The surface that this binder covers is a mixed one: aromatic and aliphatic side chains lie beside acidic and basic ones, on helices, strands and the loops between them. It belongs to a DUF7660 family protein from Bacillaceae, and the binder is a 73-residue miniprotein. Every structure and every binding effect described here is a model's prediction, not an experimental finding.

Target sequence: MKNSKELKAFAIGDDFKLKIVQVVISHSKDIAVFWLRDVEGYTNEEIAKFKVCEFPLDKKVYIKDYGETTARELMKEIGEYPAFVFSKENDNDYYENWLSDLEKDEMDIWDKCNYVRTKDDLISFINLLRTDLKTNEEEWENTTLEAYLESIEAWMTNANKLSDKPNWKDFAQILVSGRFYE

Starting binder sequence: MSEERLEAMAELKALARAVYKVLAERFGRGSIKVARAFNFFQSLLRRYGGRLPTPEEAEEVLEALRRWVRENL

Folding the sequences together gives this model.
């Protein structure tokens, strides 16, 4: 018997202007998107504009006429896949926080610098960088301390946008430049 | 005939989408009732495993969906 991929939840944005997100359980992003296309009647042009990301199975969400739950709990009553779990046309407190969190999780680490505003945000960002180095070292241009520091120096030398009064975002940009800059 | 079966499947899908849209409008797309109805209907379609239903089979699926809606909504 061949191994099967683990079931995952995928958040699929079908109309970003209305902040409509549909969450589907399946084995892959592609299966979820094509299944949703077929059952909802979307065109290929429409699905090409979709934003898709993995939705954490244990993330708490509020479902109208059900209450607070998770995708993992809802999966217990679902026997066949792919399957629809919910959409976010429900106007409640979880809707806005939930969408914002999904958008943040989809950003690459360079773009996440733009959301570092406080000391605590920078501490969290440093933890993210440490985790990224540990798990994605092959993607790092600079994996020795000397190379990392040299790249930071080079990036800061060429960065016209750094001010004389750096904010917490600027510090995050400096730190991440050591990963990406040659 | 495969032509009759294709027409039956198309009618079934069109009616299912219409029912889904009515339910979503009435209860909101985020309602658990809408999600459960959607998944139930898709489970009925999966019964045929990719083959086309006869017109009689399609009518049975529609009646099962109507019954489910009455009992659960």
């Amino acid at each position: 018997m061949k191994n099967s991929k683990e079931l995952k939840a995928f958040a699929i944005g079908d109309d970003f202007k209305l902040k409509i997100v549909q969450v589907v359980i399946s084995h892959s992003k592609d299966i979820a998107v094509f299944w949703l296309r077929d059952v909802e009647g979307y065109t290929n042009e429409e699905i090409a504009k979709f934003k898709v990301c993995e939705f954490p199975l244990d993330k708490k969400v509020y479902i109208k006429d059900y209450g607070e739950t998770t995708a993992r709990e809802l999966m217990k009553e679902i026997g066949e896949y792919p399957a629809f779990v919910f959409s976010k046309e429900n106007d409640n407190d979880y809707y806005e926080n939930w969408l914002s969190d999904l958008e943040k999780d989809e950003m690459d680490i360079w773009d996440k610098c733009n959301y570092v505003r406080t000391k605590d945000d920078l501490i969290s960002f440093i933890n993210l960088l440490r985790t990224d180095l540990k798990t994605n070292e092959e993607e790092w241009e600079n994996t020795t301390l000397e190379a990392y520091l040299e790249s930071i120096e080079a990036w800061m030398t060429n960065a016209n946008k750094l001010s004389d009064k750096p904010n917490w975002k600027d510090f995050a940009q400096i730190l991440v430049s050591g990963r990406f800059y040659e | 005939m495969s032509e009759e079966r294709l027409e039956a499947m198309a009618e079934l899908k069109a009616l299912a989408r219409a029912v889904y849209k009515v339910l979503a409008e009435r209860f909101g797309r985020g309602s658990i009732k809408v999600a459960r109805a959607f998944n139930f209907f898709q489970s009925l379609l999966r019964r045929y495993g990719g083959r086309l239903p006869t017109p009689e089979e399609a009518e049975e699926v529609l009646e099962a969906l109507r019954r489910w809606v009455r009992e659960n909504l």

On the target, W35, V39 and F84 offer hydrophobic surface, D38, E40 and D65 carry negative charge, and the strand running through F84 and V85 exposes backbone polar groups. The binder meets this surface with two helices and the loop joining them. Y20 on helix 1 hydrogen-bonds to the target's E40, while on helix 2 F38 and Q42 lie against W35 and V39, and N39 sits over A83 and F84. This starting design is the first parent sequence.

The first mutant carries Y20W on helix 1 and I32L on helix 2. Relative to the parent sequence, the pair is predicted to make the interaction with the target weaker, so the parent stays. Y20 hydrogen-bonds to the target's E40, and I32 rests on D65 and Y66. The mutant has no pose reliable enough to show what replaces these contacts, and the two mutations cannot be separated. Tryptophan may serve less well beside E40 because it lacks tyrosine's hydroxyl.

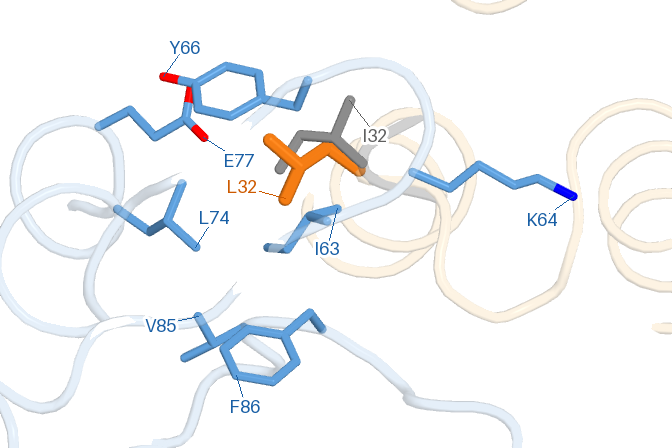
Close-up of I32L, with the old side chain in gray, the new one in orange and the target's I63, K64, Y66, L74, E77, V85 and F86 in blue. Throughout, dashed lines are the polar contacts of just the one model drawn; the text follows the consensus of the predictions, so the two can differ.

The next mutant carries Q42G, on helix 2. It is predicted to be more potent at binding the target, and it becomes the parent sequence. Q42 lies against the target's W35 and V39; G42 has almost no contact with either. The binder shifts: K13 gains a salt bridge with D38 but comes near the like-charged R37, and R17 reaches the backbone of G41, while R29 loses its salt bridge with E40. Removing a polar side chain from a hydrophobic spot possibly lets the helix settle better.

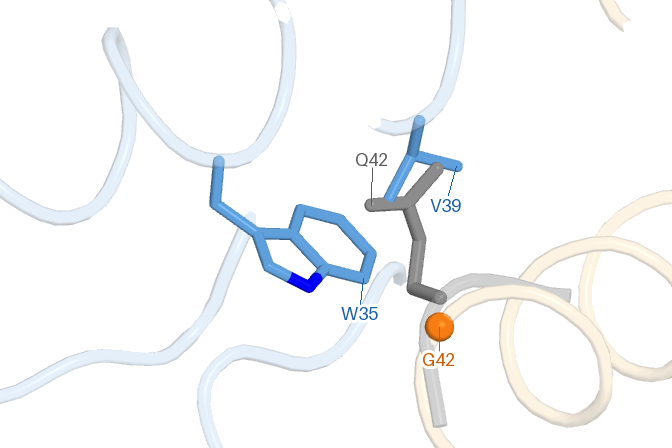
Close-up of Q42G near the target's W35 and V39, with the old binder laid onto the new pose.

N39Q changes a residue in the middle of helix 2. The model's verdict on the mutant is that it binds far worse than the parent sequence, which is retained. N39 touches the target's A83 and F84, and its side chain hydrogen-bonds to the backbone of F84. No trustworthy pose exists for Q39. Glutamine has the same amide on a longer chain, so the extra length probably spoils the fit.

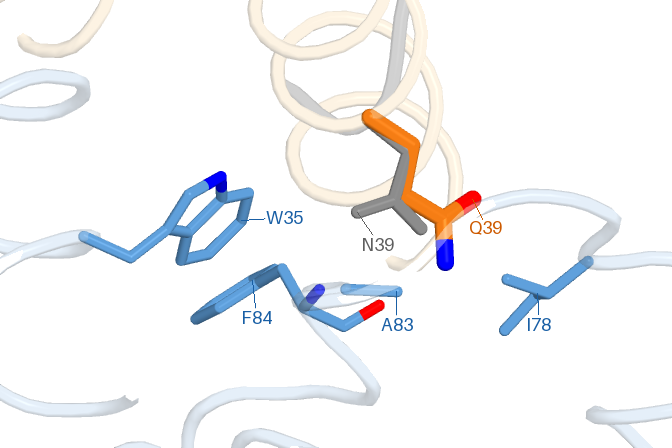
Close-up of N39Q, laid onto the earlier pose, with the target's W35, I78, A83 and F84.

L45Y lies further along helix 2. The mutant is predicted to behave as a compromised binder, and the parent sequence stands. L45 touches the target's D38 and V39, whereas Y45 keeps only D38. F38 gains contact with W35 and L36, but K13 loses its salt bridge with D38. Tyrosine is bulkier and more polar than leucine, which may suit the place beside V39 less well.

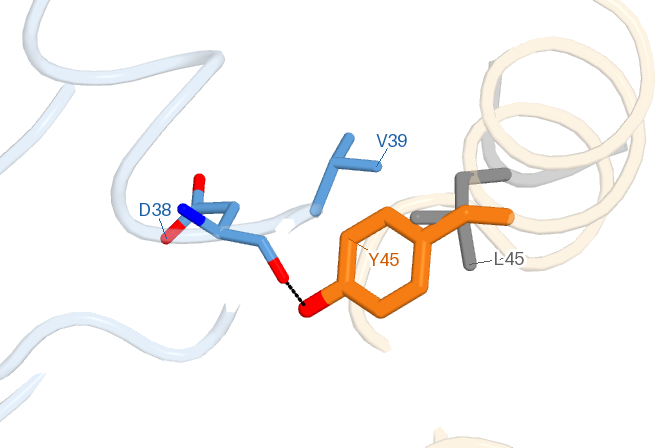
Close-up of L45Y beside the target's D38 and V39.

A35V is a mutation near the start of helix 2. Its predicted effect on affinity is detrimental, and the parent sequence is unchanged. A35 touches only the target's F84, while V35 reaches F84, V85 and F86. The contacts alone do not explain the loss, since they increase; crowding by the larger side chain is one possibility.

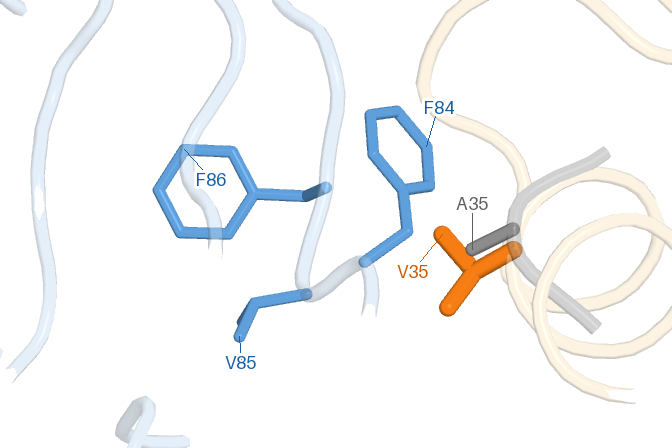
Close-up of A35V beside the target's F84, V85 and F86.

F38I replaces an aromatic residue on helix 2. Relative to the parent sequence, the mutation is predicted to make the interaction with the target much stronger, and the mutant becomes the parent. F38 lies against the target's V39 and E40; I38 keeps V39 but exchanges E40 for F84. Y20 also gains a hydrogen bond to the backbone of V39. A compact aliphatic side chain plausibly does better among hydrophobic neighbors than beside a charged one.

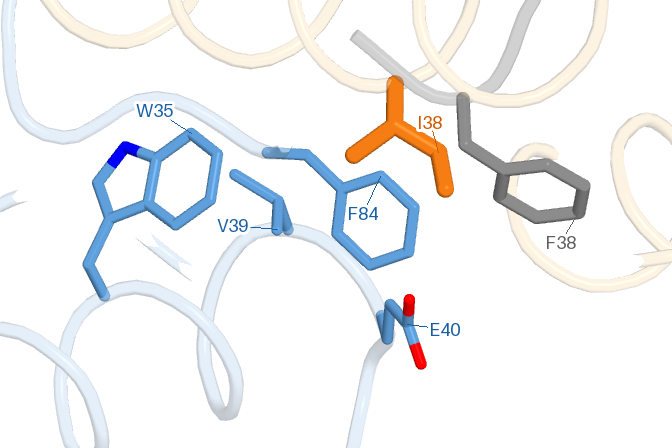
Close-up of F38I with the target's W35, V39, E40 and F84.

The following mutant combines I38L and F41K, both on helix 2. It is predicted to be far less potent at binding the target, and the parent sequence is kept. L38 holds V39 and F84 and touches E40 as well. K41 still lies on V39 and adds a hydrogen bond to its backbone, but K13 loses its salt bridge with D38. Placing a charge against V39 may be costly, though the pair does not show which mutation matters more.

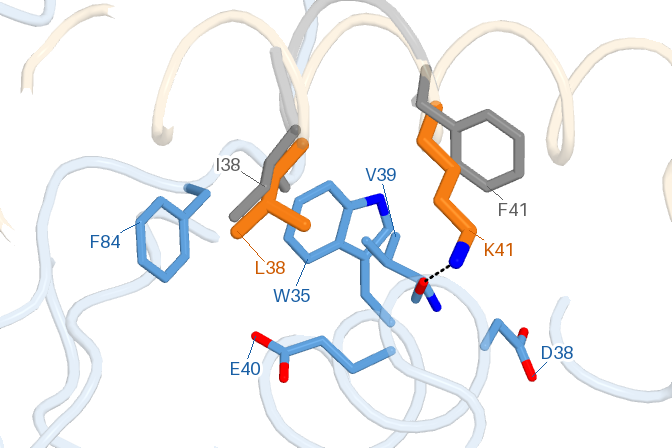
Close-up of I38L and F41K with the target's W35, D38, V39, E40 and F84.

L6N sits near the beginning of helix 1. The model ranks the mutant as about equivalent to the parent sequence, which remains in place. L6 touches the target's T118, and N6 scarcely does. This lone contact at the margin probably contributes little.

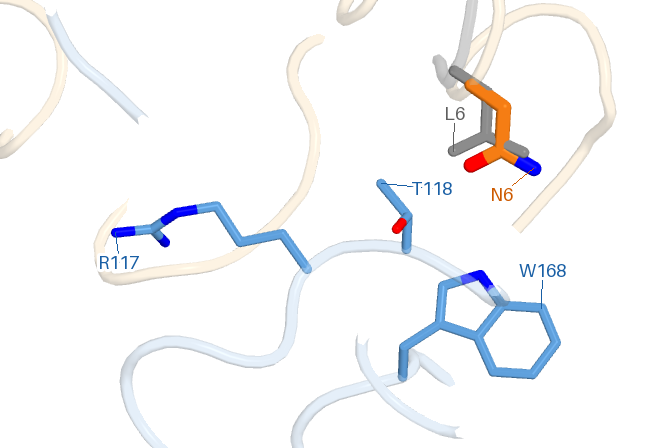
Close-up of L6N near the target's R117, T118 and W168.

L6S on helix 1 is tried together with A35Y on helix 2. The mutant is predicted to behave as a compromised binder, so the parent sequence persists. S6 has no lasting contact with the target. Y35 spreads over I63, F84, V85, F86 and S87 and hydrogen-bonds to the backbone of S87, yet R29 loses its contacts with I20 and S87. The large ring may displace that neighboring loop, although the pair leaves the cause unsettled.

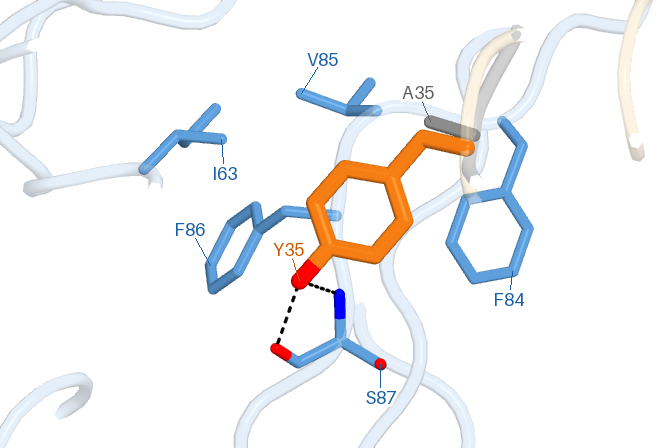
Close-up of A35Y with the target's I63, F84, V85, F86 and S87.

K13Q on helix 1 is paired with A35S on helix 2. The predicted effect on affinity is beneficial, and this mutant becomes the parent sequence. K13 has a salt bridge with the target's D38 but lies close to the like-charged R37; Q13 replaces this with a hydrogen bond to the backbone of D38. S35 stays on F84 and adds a hydrogen bond to the backbone of V85. A salt bridge between R36 and E77 is lost. Neutral polar groups seem to suit both places, but the credit cannot be divided.

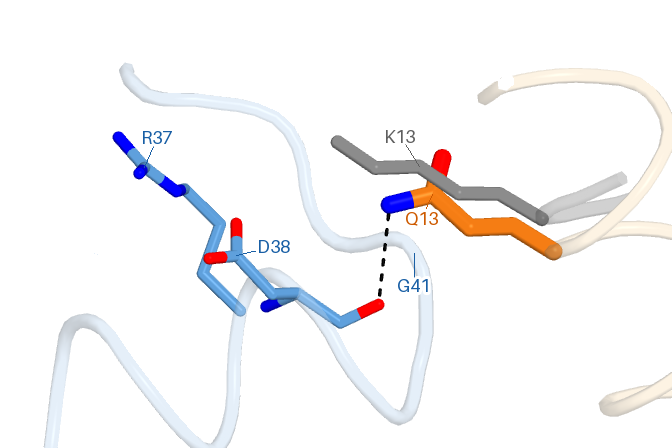
Close-up of K13Q with the target's R37, D38 and G41.

S31D falls in the loop between the helices. Relative to the parent sequence, the mutation is predicted to make the interaction with the target weaker, and the parent stays. S31 hydrogen-bonds to the target's D65. D31 instead touches K64 and lies close to D65, whose charge it shares. K33 gains a salt bridge with D65, but this apparently does not offset the likely repulsion.

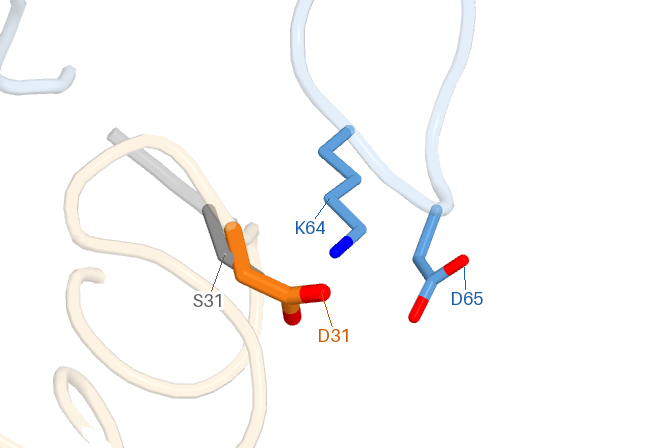
Close-up of S31D with the target's K64 and D65, with the old binder laid onto the new pose.

R17V is on the target-facing side of helix 1. The mutant is predicted to be about equally potent at binding the target, and the parent sequence is retained. R17 hydrogen-bonds to the backbone of E40 and G41 and also lies against E40. V17 keeps only the contact with E40, so those hydrogen bonds may add little on balance.

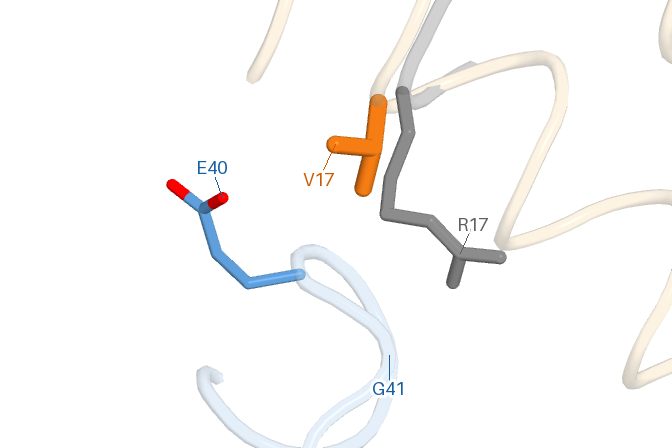
Close-up of R17V with the target's E40 and G41.

F41Y adds a single hydroxyl to helix 2. The model ranks the mutant as worse than the parent sequence, which holds its place. Both F41 and Y41 lie on the target's V39. G30 gains a backbone-to-backbone hydrogen bond with K64, while L45 loses D38. The new hydroxyl perhaps sits poorly in a hydrophobic setting.

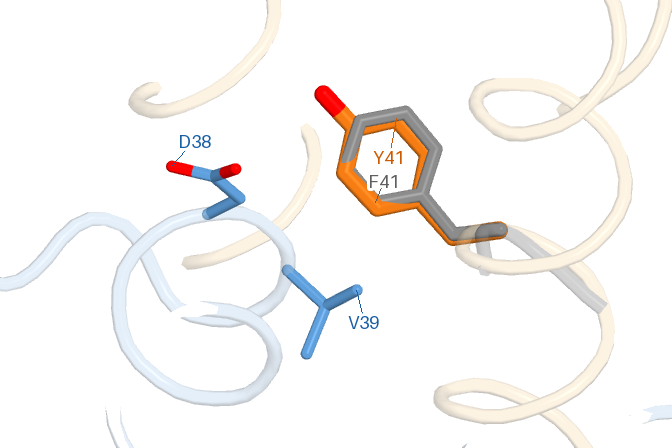
Close-up of F41Y with the target's D38 and V39.

Y20K on helix 1 is joined by N39W on helix 2. The mutant is predicted to behave as a badly compromised binder, and the parent sequence remains. In the parent, Y20 hydrogen-bonds to the backbone of V39 and touches E40, while N39 hydrogen-bonds to the backbone of F84. No dependable pose shows what K20 and W39 do. Tryptophan's bulk could be the obstacle, but the pair does not isolate it.

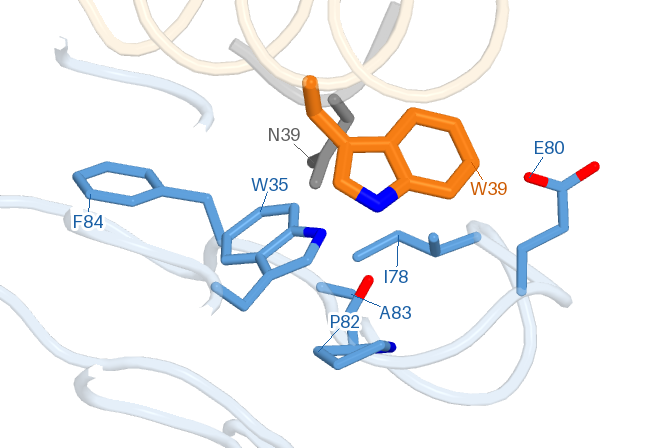
Close-up of N39W, laid onto the earlier pose, with the target's W35, I78, E80, P82, A83 and F84.

N39F tests the same helix 2 position alone. Its predicted effect on affinity is strongly detrimental, and the parent sequence is unaltered. Again the mutant has no reliable pose. Phenylalanine cannot replace the side-chain hydrogen bond that N39 makes to the backbone of F84, which probably accounts for much of the loss.

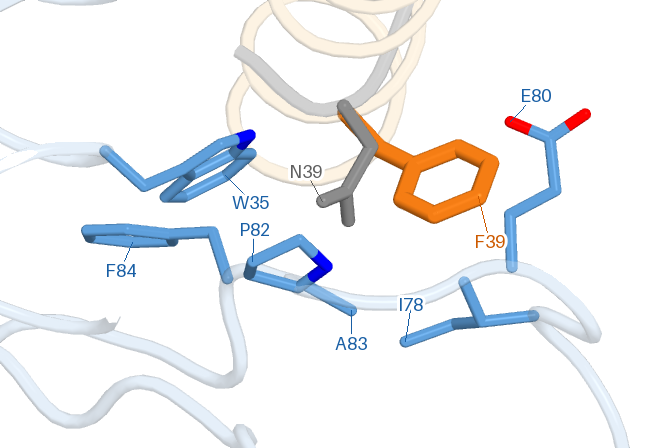
Close-up of N39F, laid onto the earlier pose, with the target's W35, I78, E80, P82, A83 and F84.

S35D puts a negative charge near the start of helix 2. Relative to the parent sequence, the mutation is predicted to make the interaction with the target far weaker, so the parent is kept. D35 touches F84, F86 and S87 and hydrogen-bonds to S87, giving up the bond from S35 to the backbone of V85. Elsewhere, Y20 loses E40 and I32 loses D65. Burying a charge among aromatic residues is a likely cost.

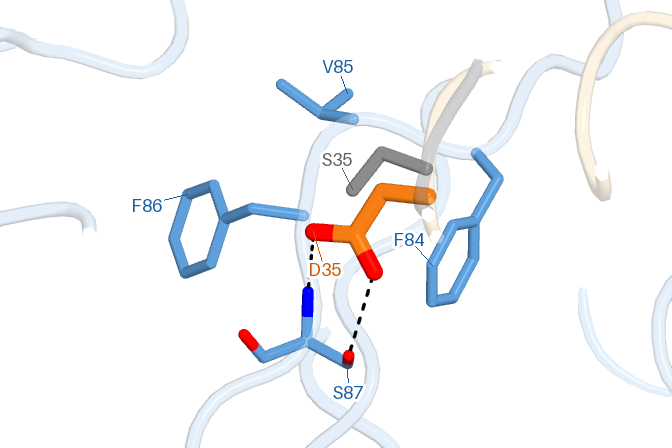
Close-up of S35D with the target's F84, V85, F86 and S87.

A16M on helix 1 is combined with I32A on helix 2. The mutant is predicted to be far less potent at binding the target, and the parent sequence stays. M16 gains contact with V39, but A32 abandons I63, D65 and Y66, keeping only its backbone hydrogen bond with K64. Y20 also loses its contacts with V39 and E40. The lost hydrophobic surface at position 32 may weigh most, though the mutations are not separated.

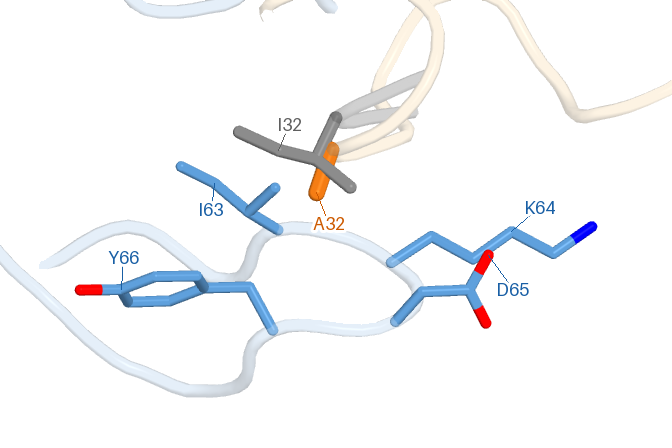
Close-up of I32A with the target's I63, K64, D65 and Y66, with the old binder laid onto the new pose.

R17I returns to helix 1. The model ranks the mutant as worse than the parent sequence, which is not replaced. Like V17, I17 keeps E40 and loses the hydrogen bonds to the backbone of E40 and G41. Here, however, I38 also loses W35 and L45 loses D38, and these wider changes may be what separates it from R17V.

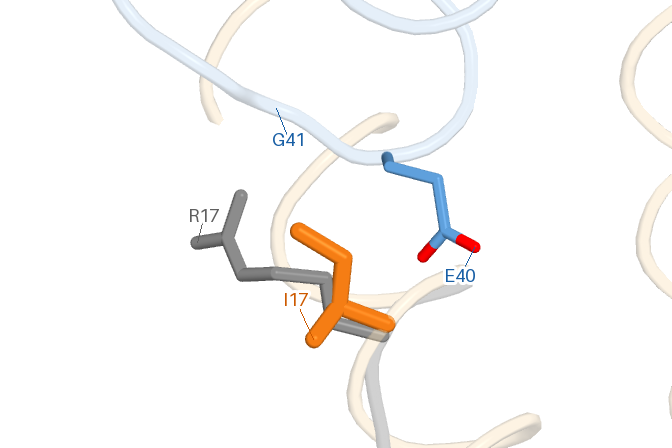
Close-up of R17I with the target's E40 and G41, with the old binder laid onto the new pose.

The best design overall is therefore the mutant that introduced K13Q and A35S, which also carries Q42G and F38I. It is predicted to bind far better than the starting design.

Final binder sequence: MSEERLEAMAELQALARAVYKVLAERFGRGSIKVSRAINFFGSLLRRYGGRLPTPEEAEEVLEALRRWVRENL

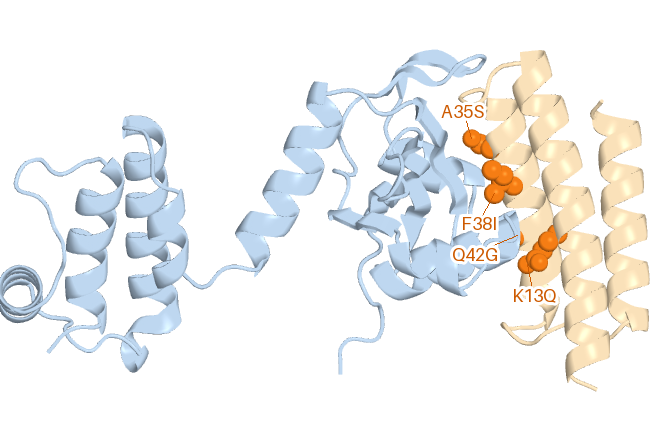
The whole final complex, with the target in pale blue, the binder in pale orange and the side chains that differ from the start shown as orange spheres.

What the predictions favor is a helix 2 that presents small or compact side chains to this target. N39 is the least replaceable residue tested: glutamine and phenylalanine each fail there alone, so asparagine's size and its hydrogen bond to the backbone of F84 both appear to matter. Position 38 favors isoleucine over phenylalanine, against W35, V39 and F84. Position 42 favors glycine over glutamine. F41 and L45 are best left hydrophobic, since tyrosine is predicted to weaken binding at either.

Position 35 wants something small. Valine and aspartate are each predicted to hurt there despite touching more of the target, and serine appears in a better design, though only alongside K13Q. That pairing also leaves the value of a neutral side chain at position 13 likely rather than settled. I32 and Y20 make contacts worth keeping, but their replacements were tried only in pairs. S31 should stay uncharged beside D65. Position 17 accepts valine but not isoleucine, and position 6 tolerates asparagine. Above all, the predictions advise against adding bulk or negative charge where helix 2 meets F84, and against counting contacts as a substitute for fit.